# A minibinder against kappa-carrageenase

The target is kappa-carrageenase.

Target sequence: MTAKFEKTQGTVVSISATEASEANPAGITWLSTSCSAKELSYTGGQKDDIEVTTLCSTEKEMTNGLSAPAEMTINKNWSAYDDAQDSLMAAYETDTRRAVRVIFPSGNGFAYLAEVRQNSWSVATSGVVSASFTLRIIGKPIRIFAVNIPVTGVILDKTTASVSLGNSLQLTPTIAPTTATNKAVTWTSSNPANVMVSTAGVITALAVGTSTITVKTTDGGKTATCVVTVTA

Starting binder sequence: MPTLDEVLARFERMLRFFARHDVEYPEEVIEAFAQLFRRLGLPEFAEEFLRVFEEDGMLAAFRRGAALLREHREEHREELRR

This is the structural model for those sequences.
């Protein structure tokens, strides 16, 4: 069993180019902040405590009340040529709402409807100009789920090969479709002590004889083979 | 059926490849090389090879295996001189 997590490097943060009335509108133009965004945080609204302590209670008893609005902060490098930044500034200036989409490297994420409550920038004696936007989230966020495109096949650039003793050869797999989400492969040799194959598909001829090299896709278990003959 | 010199040559080819390349190999390959020791009638070498793999990784295991084979070859030569 392995840890469950989402990586942060490669997260795409996008802002609708124009006013939005829902969190994940169809047909809207999305503007990315990913090349200037340094940090994004989302804080769900804190629910009020409602005391329900009775005369029979031996300690305070509480339940949840109404939620405060959720908040998002975007810290980024300021740039004069950043369309997403311009949309955030326009949202602040005109009191119009924007959709915000956060997509993790996995393809999972969230979409939000937001108002921009604060637009700030700063300059220090060193570094770059920075900007900070504080957003109030309207309504419930929408979950975005990753799209998986399955592997349907694999082929090798060679189905037979002859390699002299002590030399190496690269075998190159081609995964179908080219849009498949998970193109990871594993390699095996029928005689690894005679012909060794690396995780990158490089075979090394260690002893005279023949061996069958097999590539297998992690997704879908598709295979292709190459029969390797080692000559002296 | 491989000779001690043939098995040592395989280990040496792998070590030369490791020296030139930063590539990874599937871990199941280790058992195939351990079987070469067993075919030579040297199961204690297979056990040491596997132990070093578990403790210190694949490169260390191949270095140790080659050293064991070189030492065994030299002991054989000394026996022939007597």
């Amino acid at each position: 069993m392995t840890a469950k997590f989402e990586k942060t490097q490669g997260t795409v943060v996008s802002i609708s180019a124009t006013e939005a009335s829902e969190a994940n509108p169809a047909g809207i133009t999305w503007l990315s902040t990913s090349c200037s965004a340094k940090e994004l945080s989302y804080t769900g609204g804190q629910k009020d405590d409602i005391e329900v302590t009775t005369l029979c209670s031996t300690e305070k008893e509480m339940t949840n009340g109404l939620s405060a609005p959720a908040e998002m902060t975007i810290n980024k490098n300021w740039s004069a040529y950043d369309d997403a930044q311009d949309s955030l500034m326009a949202a602040y200036e005109t009191d119009t709402r924007r959709a915000v989409r956060v997509i993790f490297p996995s393809g999972n994420g969230f979409a939000y409807l937001a108002e921009v409550r604060q637009n700030s920038w700063s300059v220090a004696t060193s570094g770059v100009v920075s900007a900070s936007f504080t957003l109030r989230i309207i309504g419930k966020p929408i979950r975005i789920f990753a799209v998986n495109i399955p592997v349907t096949g694999v082929i090798l650039d060679k189905t037979t090969a002859s390699v002299s003793l002590g030399n190496s050869l690269q075998l190159t797999p081609t995964i179908a479709p080219t849009t498949a989400t998970n193109k990871a492969v594993t390699w095996t040799s029928s005689n690894p002590a005679n012909v060794m194959v690396s995780t990158a598909g490089v075979i090394t001829a260690l002893a005279v004889g023949t061996s069958t090299i097999t590539v297998k896709t992690t997704d879908g278990g598709k295979t292709a083979t190459c029969v390797v003959t080692v000559t002296a | 059926m491989p000779t001690l010199d043939e098995v040592l040559a395989r280990f040496e080819r792998m070590l030369r490849f490791f020296a030139r390349h930063d590539v990874e190999y599937p871990e199941e390959v280790i058992e195939a090389f351990a079987q070469l020791f067993r075919r030579l009638g040297l199961p204690e070498f297979a056990e040491e090879f596997l132990r070093v793999f578990e403790e210190d990784g694949m490169l260390a295991a191949f270095r140790r295996g080659a050293a064991l084979l070189r030492e065994h070859r030299e002991e054989h030569r000394e026996e022939l001189r007597r």

The structures and outcomes described here are all computed predictions, and no binding has been measured.

## 1. M14I+F17L

According to the prediction, M14I+F17L makes the binder about as good at holding the target as before. I14 meets target M196 and L206 just as methionine does, while position 17 trades target V202 for T204. Both side chains remain hydrophobic, which may explain the tolerance. The starting design remains the template, the best design so far, from which each variant is made.

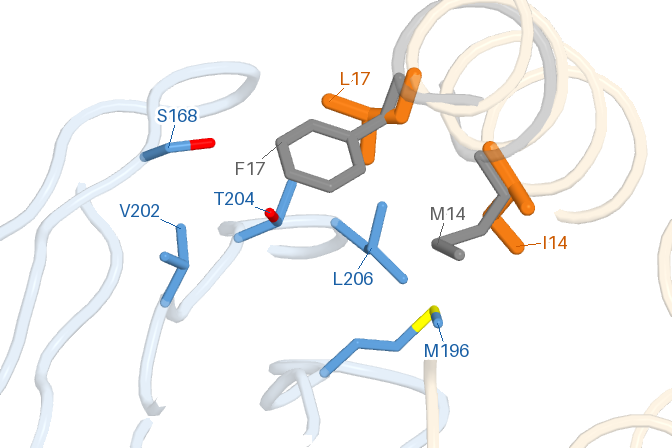
M14I+F17L, with old side chains in gray, new ones in orange and target residues, including M196, V202, T204 and L206, in blue. Each close-up shows one of several predicted models, with close polar atoms joined by dashes; the discussion ignores those that don't recur across predictions.

## 2. M14F

Against the target, the M14F variant is predicted to perform better than the template. The ring keeps target M196 but gives up L206, and binder Y25 gains a hydrogen bond to target T204. The benefit may therefore be partly indirect, arising from a shift in how the binder sits. M14F is carried forward.

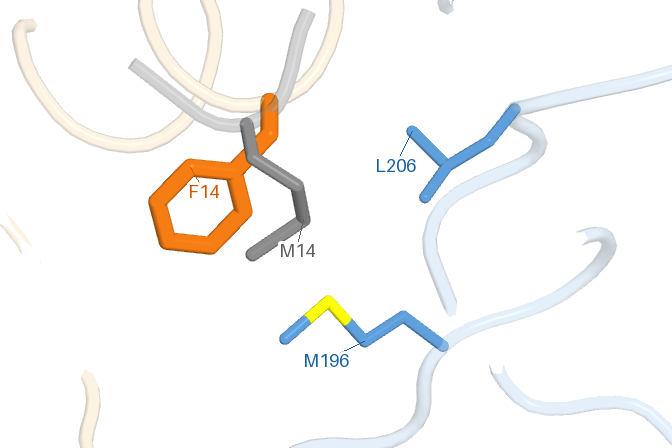
M14F with target M196 and L206.

## 3. E28Y+F33V

When binding is modelled for E28Y+F33V, the variant binds far less strongly than the template. It cannot be placed reliably on the target. In the template, E28 only grazes target W187 and T188, whereas F33 lies against target A193, M196 and L206 from the outset. Shrinking that ring plausibly leaves a hydrophobic gap, although the substitutions are not tested separately.

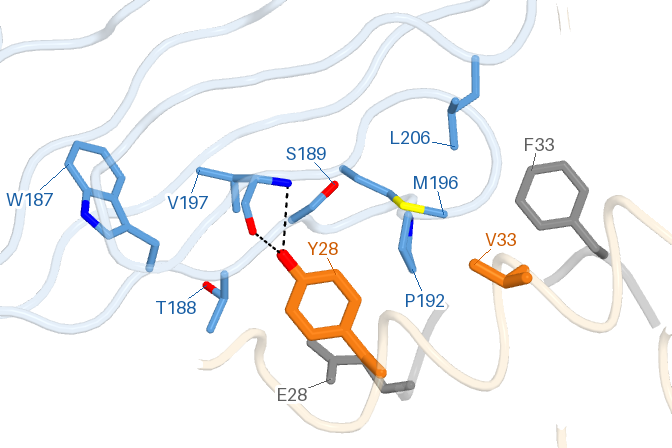
E28Y+F33V with target W187, T188, P192, M196 and L206.

## 4. R13A

R13A is expected to make the binder bind the target far worse. The arginine rests against target L165, G166 and L206 and hydrogen-bonds to the L206 backbone. Alanine has neither the reach nor a side-chain donor, which probably explains why no dependable complex emerges.

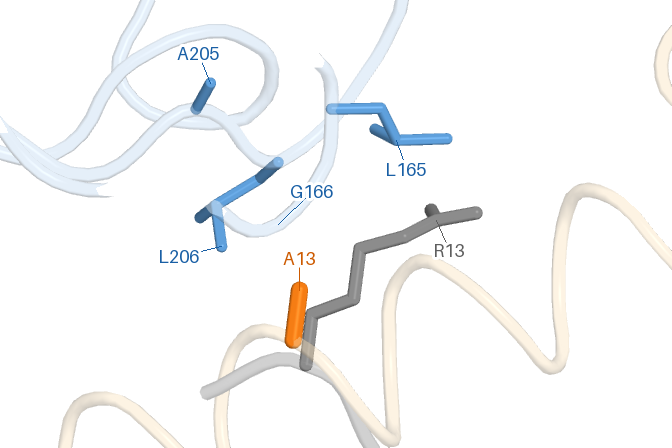
R13A with target L165, G166, A205 and L206.

## 5. F17L+A32I

The affinity of the F17L+A32I variant is estimated to be lower than that of the template. Template F17 covers target S168, V202 and T204, and A32 touches target P192, but the variant's position is uncertain. Leucine is tolerated at 17 in variant 1, so the cause could be crowding by I32 or the different neighbor at position 14.

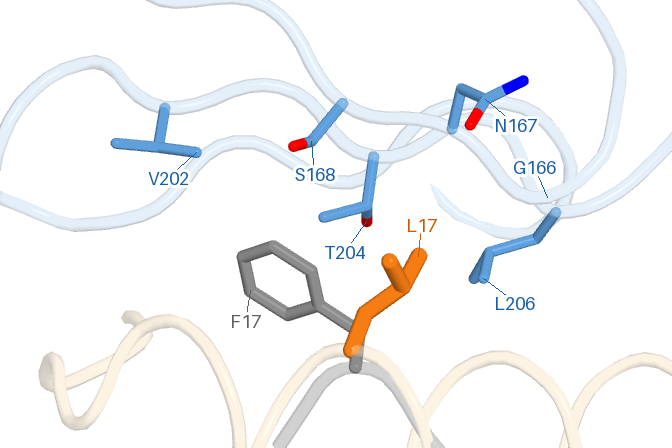
F17L with target S168, V202, T204 and L206.

## 6. R10Y+V23E

According to the prediction, R10Y+V23E makes the binder far worse at holding the target. No trustworthy binding geometry is found. In the template, R10 hydrogen-bonds to target N194 and lies along L206 and A207, while binder V23 contacts target S198. A rigid tyrosine may fail to mimic arginine, and glutamate may be costly to shield from water; either could be responsible.

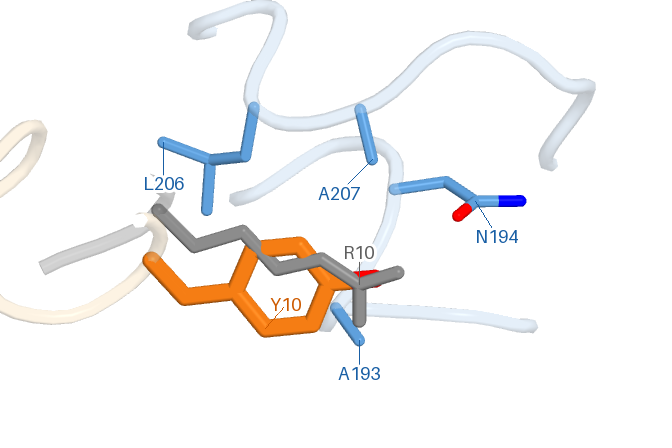
R10Y with target A193, N194, L206 and A207.

## 7. L36Q

Against the target, the L36Q variant is computed to perform on par with the template. Glutamine retains leucine's contact with target A193, suggesting that a polar side chain is acceptable here. Binder R10 gains contact with A193, including a hydrogen bond to its backbone, while binder Y25 loses its bond to target T204. The template is unchanged.

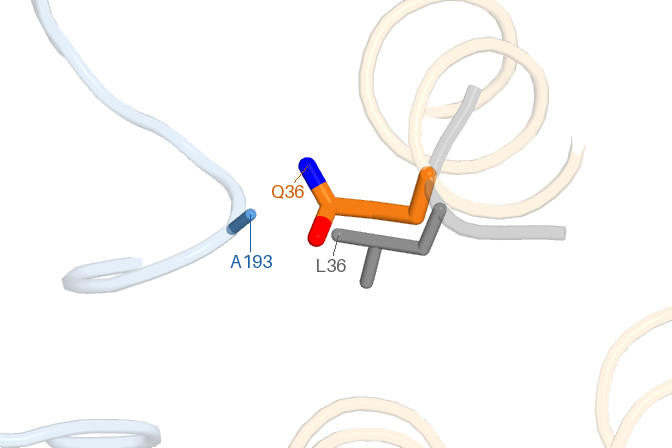
L36Q with target A193.

## 8. F17R+E28D

Assessed for binding, the F17R+E28D variant is predicted to bind far less strongly than the template. Its contacts cannot be assigned with confidence. E28D keeps the charge of a residue that merely brushes target W187 and T188. F17R is the likelier cause, since it puts a flexible, charged group where a flat ring covers target S168, V202 and T204.

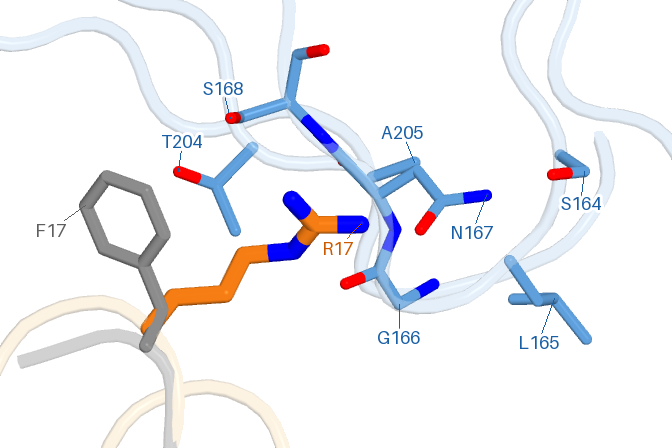
F17R, overlaid on the template's pose, with target L165, G166, S168 and T204.

## 9. V29Y

V29Y is expected to make little difference to how the binder binds. Valine touches target M196; tyrosine adds P192 and V197 and hydrogen-bonds to the V197 backbone. Binder R10 also gains a bond to the backbone of target A193. The richer contacts do not explain the level result, and the substitution is not kept.

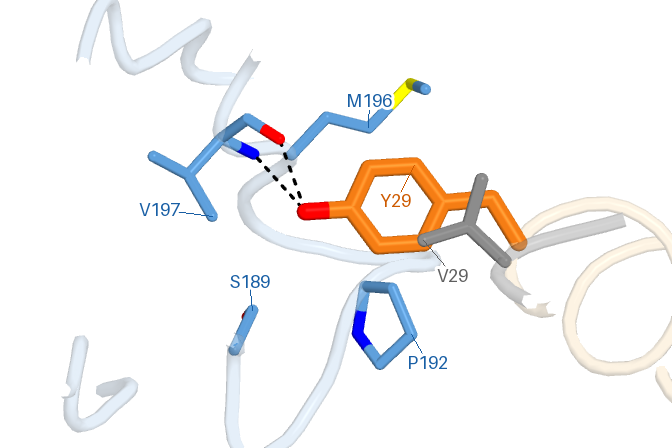
V29Y with target P192, M196 and V197.

## 10. A9G+V29T

The A9G+V29T variant's affinity is estimated to be higher than the template's. Position 9 has no persistent target contact before or after. Threonine, shaped like valine but more polar, moves the contact of position 29 from target M196 to P192. Binder R10 gains packing and a backbone bond at target A193, while binder Y25 loses its bond to target T204. The same exchange brings no benefit in variant 7, so it seems insufficient as an explanation. Neither substitution can be credited alone, and both enter the template.

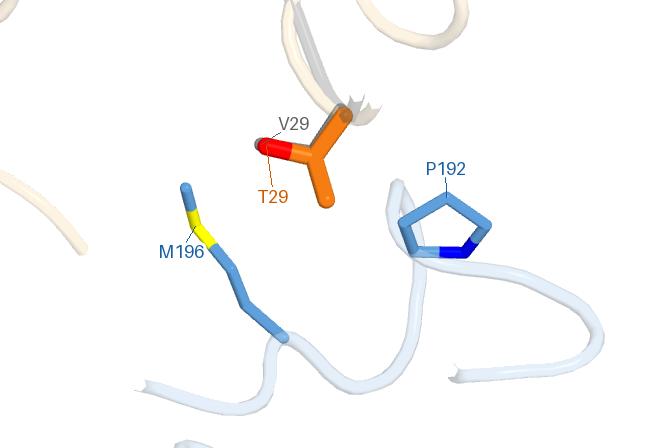
V29T with target P192 and M196.

## 11. F17L+L36R

According to the prediction, F17L+L36R leaves the binder far less able to hold the target. The variant has no well-defined placement. It removes the ring from target S168, V202 and T204 and introduces a charge where L36 meets target A193. Both positions accept changes in earlier variants, so the blame is hard to divide.

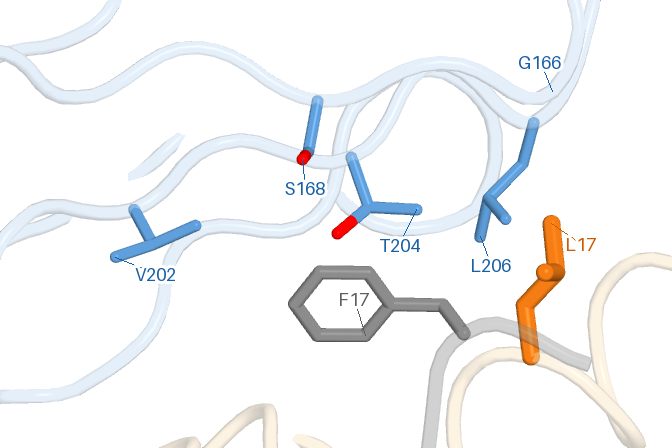
F17L, overlaid on the template's pose, with target S168, V202 and T204.

## 12. R13M

Against the target, the R13M variant is predicted to perform worse than the template. Methionine preserves the contacts with target L165, G166 and L206 but cannot donate the hydrogen bond to the L206 backbone. Elsewhere, binder F18 gains target T204, while binder F17 and F33 lose target V202 and P192, respectively. The loss is milder than with alanine, suggesting that both the length and the polar tip of arginine contribute.

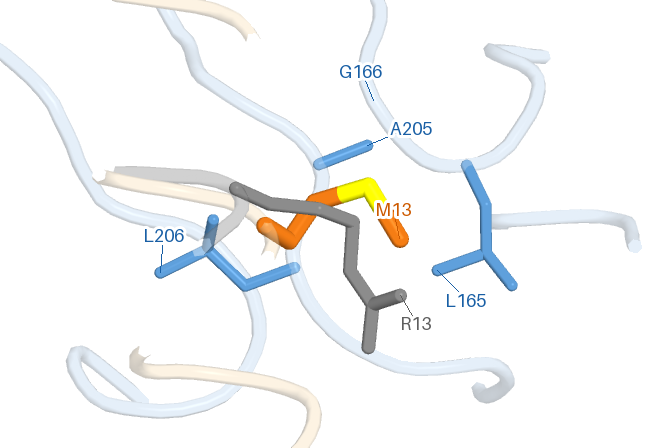
R13M with target L165, G166 and L206.

## 13. R10W+A32Y

When binding is modelled for R10W+A32Y, the variant binds far more weakly than the template. Tryptophan touches target A193 but forfeits arginine's hydrogen bonds to N194 and the A193 backbone, along with its contacts with L206 and A207. Y32 keeps target P192, adds A193 and hydrogen-bonds to N191, apparently without compensating. Binder R13 also loses target G166, and binder F17 loses target S168 and V202.

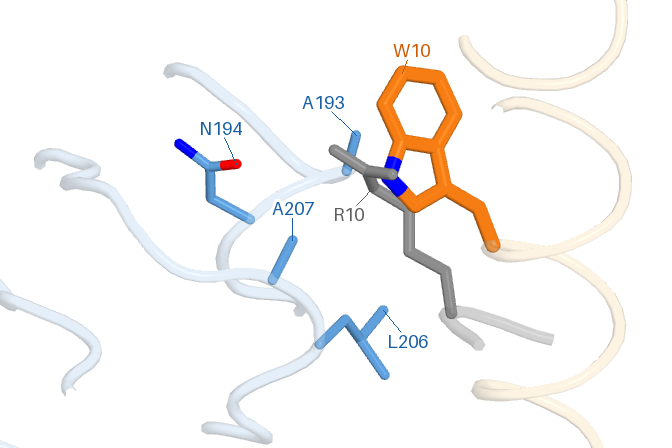
R10W with target A193, N194, L206 and A207.

## 14. R10A

R10A is expected to make the binder bind far worse. Alanine retains only the contact with target L206, and the hydrogen bonds to target A193 and N194 disappear. This substitution isolates position 10 and suggests that losing arginine could by itself account for variants 6 and 13.

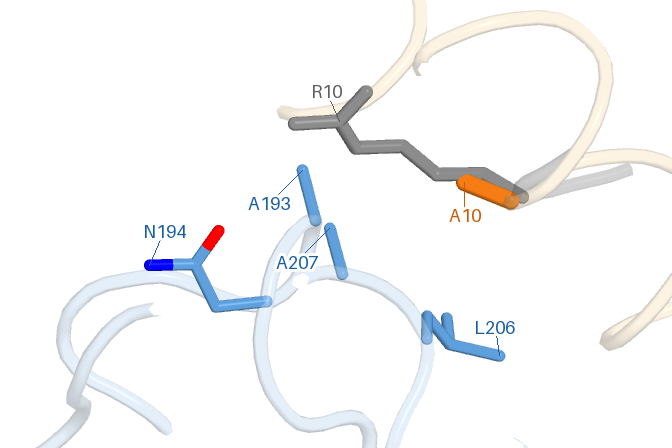
R10A with target A193, N194, L206 and A207.

## 15. F14A+P26S

The estimated affinity of the F14A+P26S variant is far higher than that of the template. A14 touches target M196 and L206, whereas F14 reaches only M196. S26 gives up proline's faint contacts with target W187, V197, S198 and T199. Binder F17 leaves target S168 and gains M196, V197 and S198, while binder R10 keeps its hydrogen bonds but sheds packing against target A193 and L206.

Alanine may make room for F17, or serine may relax the binder's loop. Since phenylalanine also improves on methionine at 14, a rearranged interface is more plausible than a simple preference for small size. Both substitutions are carried forward.

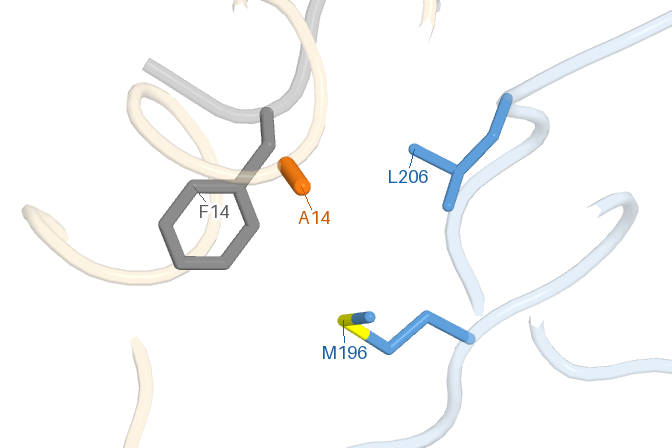
F14A with target M196 and L206.

## 16. R20E+D56E

According to the prediction, R20E+D56E makes the binder neither clearly better nor worse at holding the target. Neither position maintains a target contact before or after, which probably explains why even a charge reversal is tolerated. The template stays.

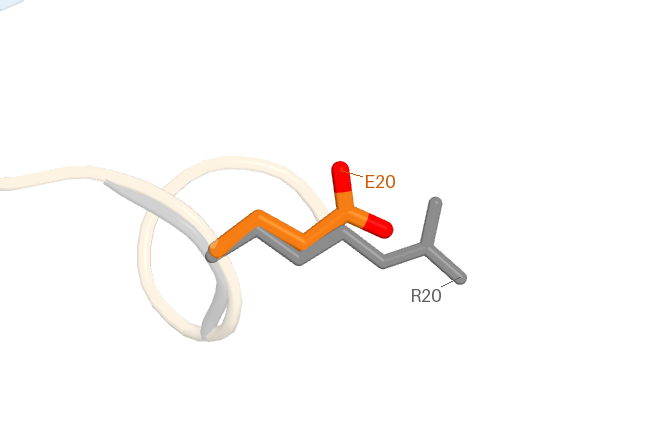
R20E, with no target residue near enough to be drawn.

## 17. F18V+D22G

Against the target, the F18V+D22G variant is computed to perform worse than the template. F18 rests on target M196, which valine scarcely reaches, although binder F62 now contacts it. G22 preserves the backbone hydrogen bonding of D22 to target T199. Poorer packing at 18 or a more flexible loop could underlie the loss.

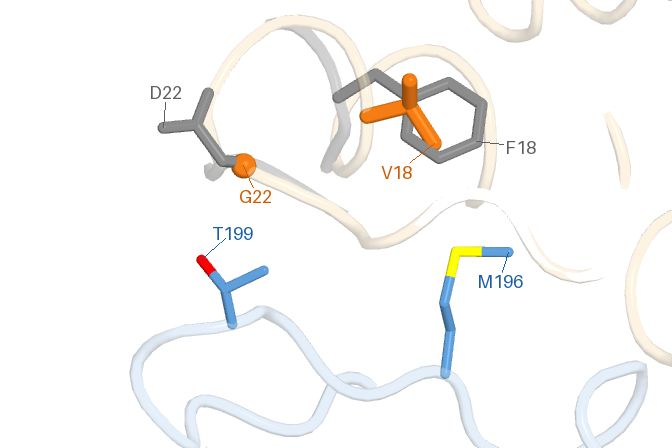
F18V+D22G with target M196 and T199.

## 18. R10N+A14L

Assessed for binding, the R10N+A14L variant is predicted to bind far less strongly than the template. No reliable arrangement on the target results. Asparagine is probably too short to reproduce arginine's bonds to target A193 and N194. Leucine may also crowd the site at target M196 and L206, although earlier templates accommodate large residues at 14.

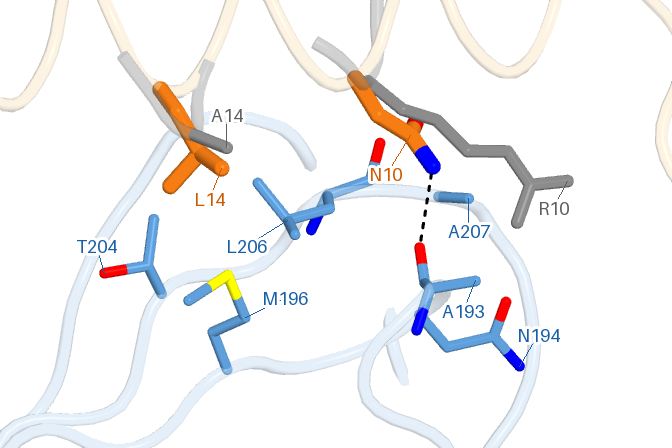
R10N+A14L with target A193, N194, M196 and L206.

## What the target wants from a binder

The best design overall is variant 15, which differs from the start by A9G+M14A+P26S+V29T and is predicted to bind far better.

Final binder sequence: MPTLDEVLGRFERALRFFARHDVEYSEETIEAFAQLFRRLGLPEFAEEFLRVFEEDGMLAAFRRGAALLREHREEHREELRR

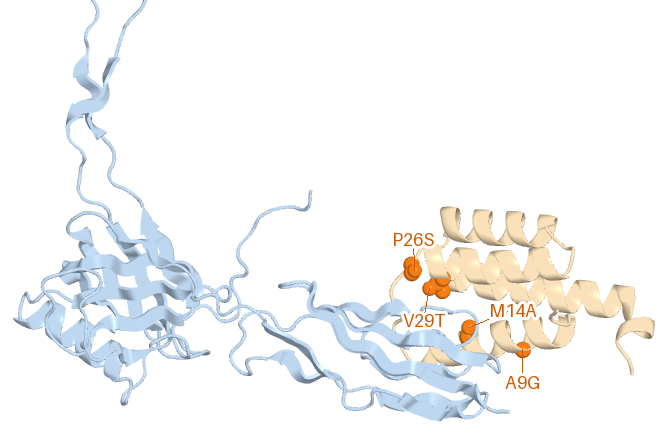
The final complex, with the target in pale blue, the binder in pale orange and side chains that differ from the start as orange spheres.

The predictions favor arginine at binder positions 10 and 13, where a long side chain combines packing with hydrogen bonding to the target's loops. R10 bonds to target N194 and the A193 backbone, and R13 to the backbone of target L206. Every replacement tried at either position fares worse.

They also favor aromatic cover around target M196, supplied by binder F17, F18 and F33. F17 extends over target V197, S198 and V202 to T204, and F33 over target P192, A193 and L206. Alanine at 14, paired with serine at 26, suits this arrangement. The binder's loop holds target T199 through the backbone of D22. Positions 29 and 36 accept some polar replacements, and positions 20 and 56 appear to matter little.

The changes to avoid are removal of either arginine and, on the less direct evidence of paired substitutions, a charge at 17 or a smaller side chain at 18 or 33.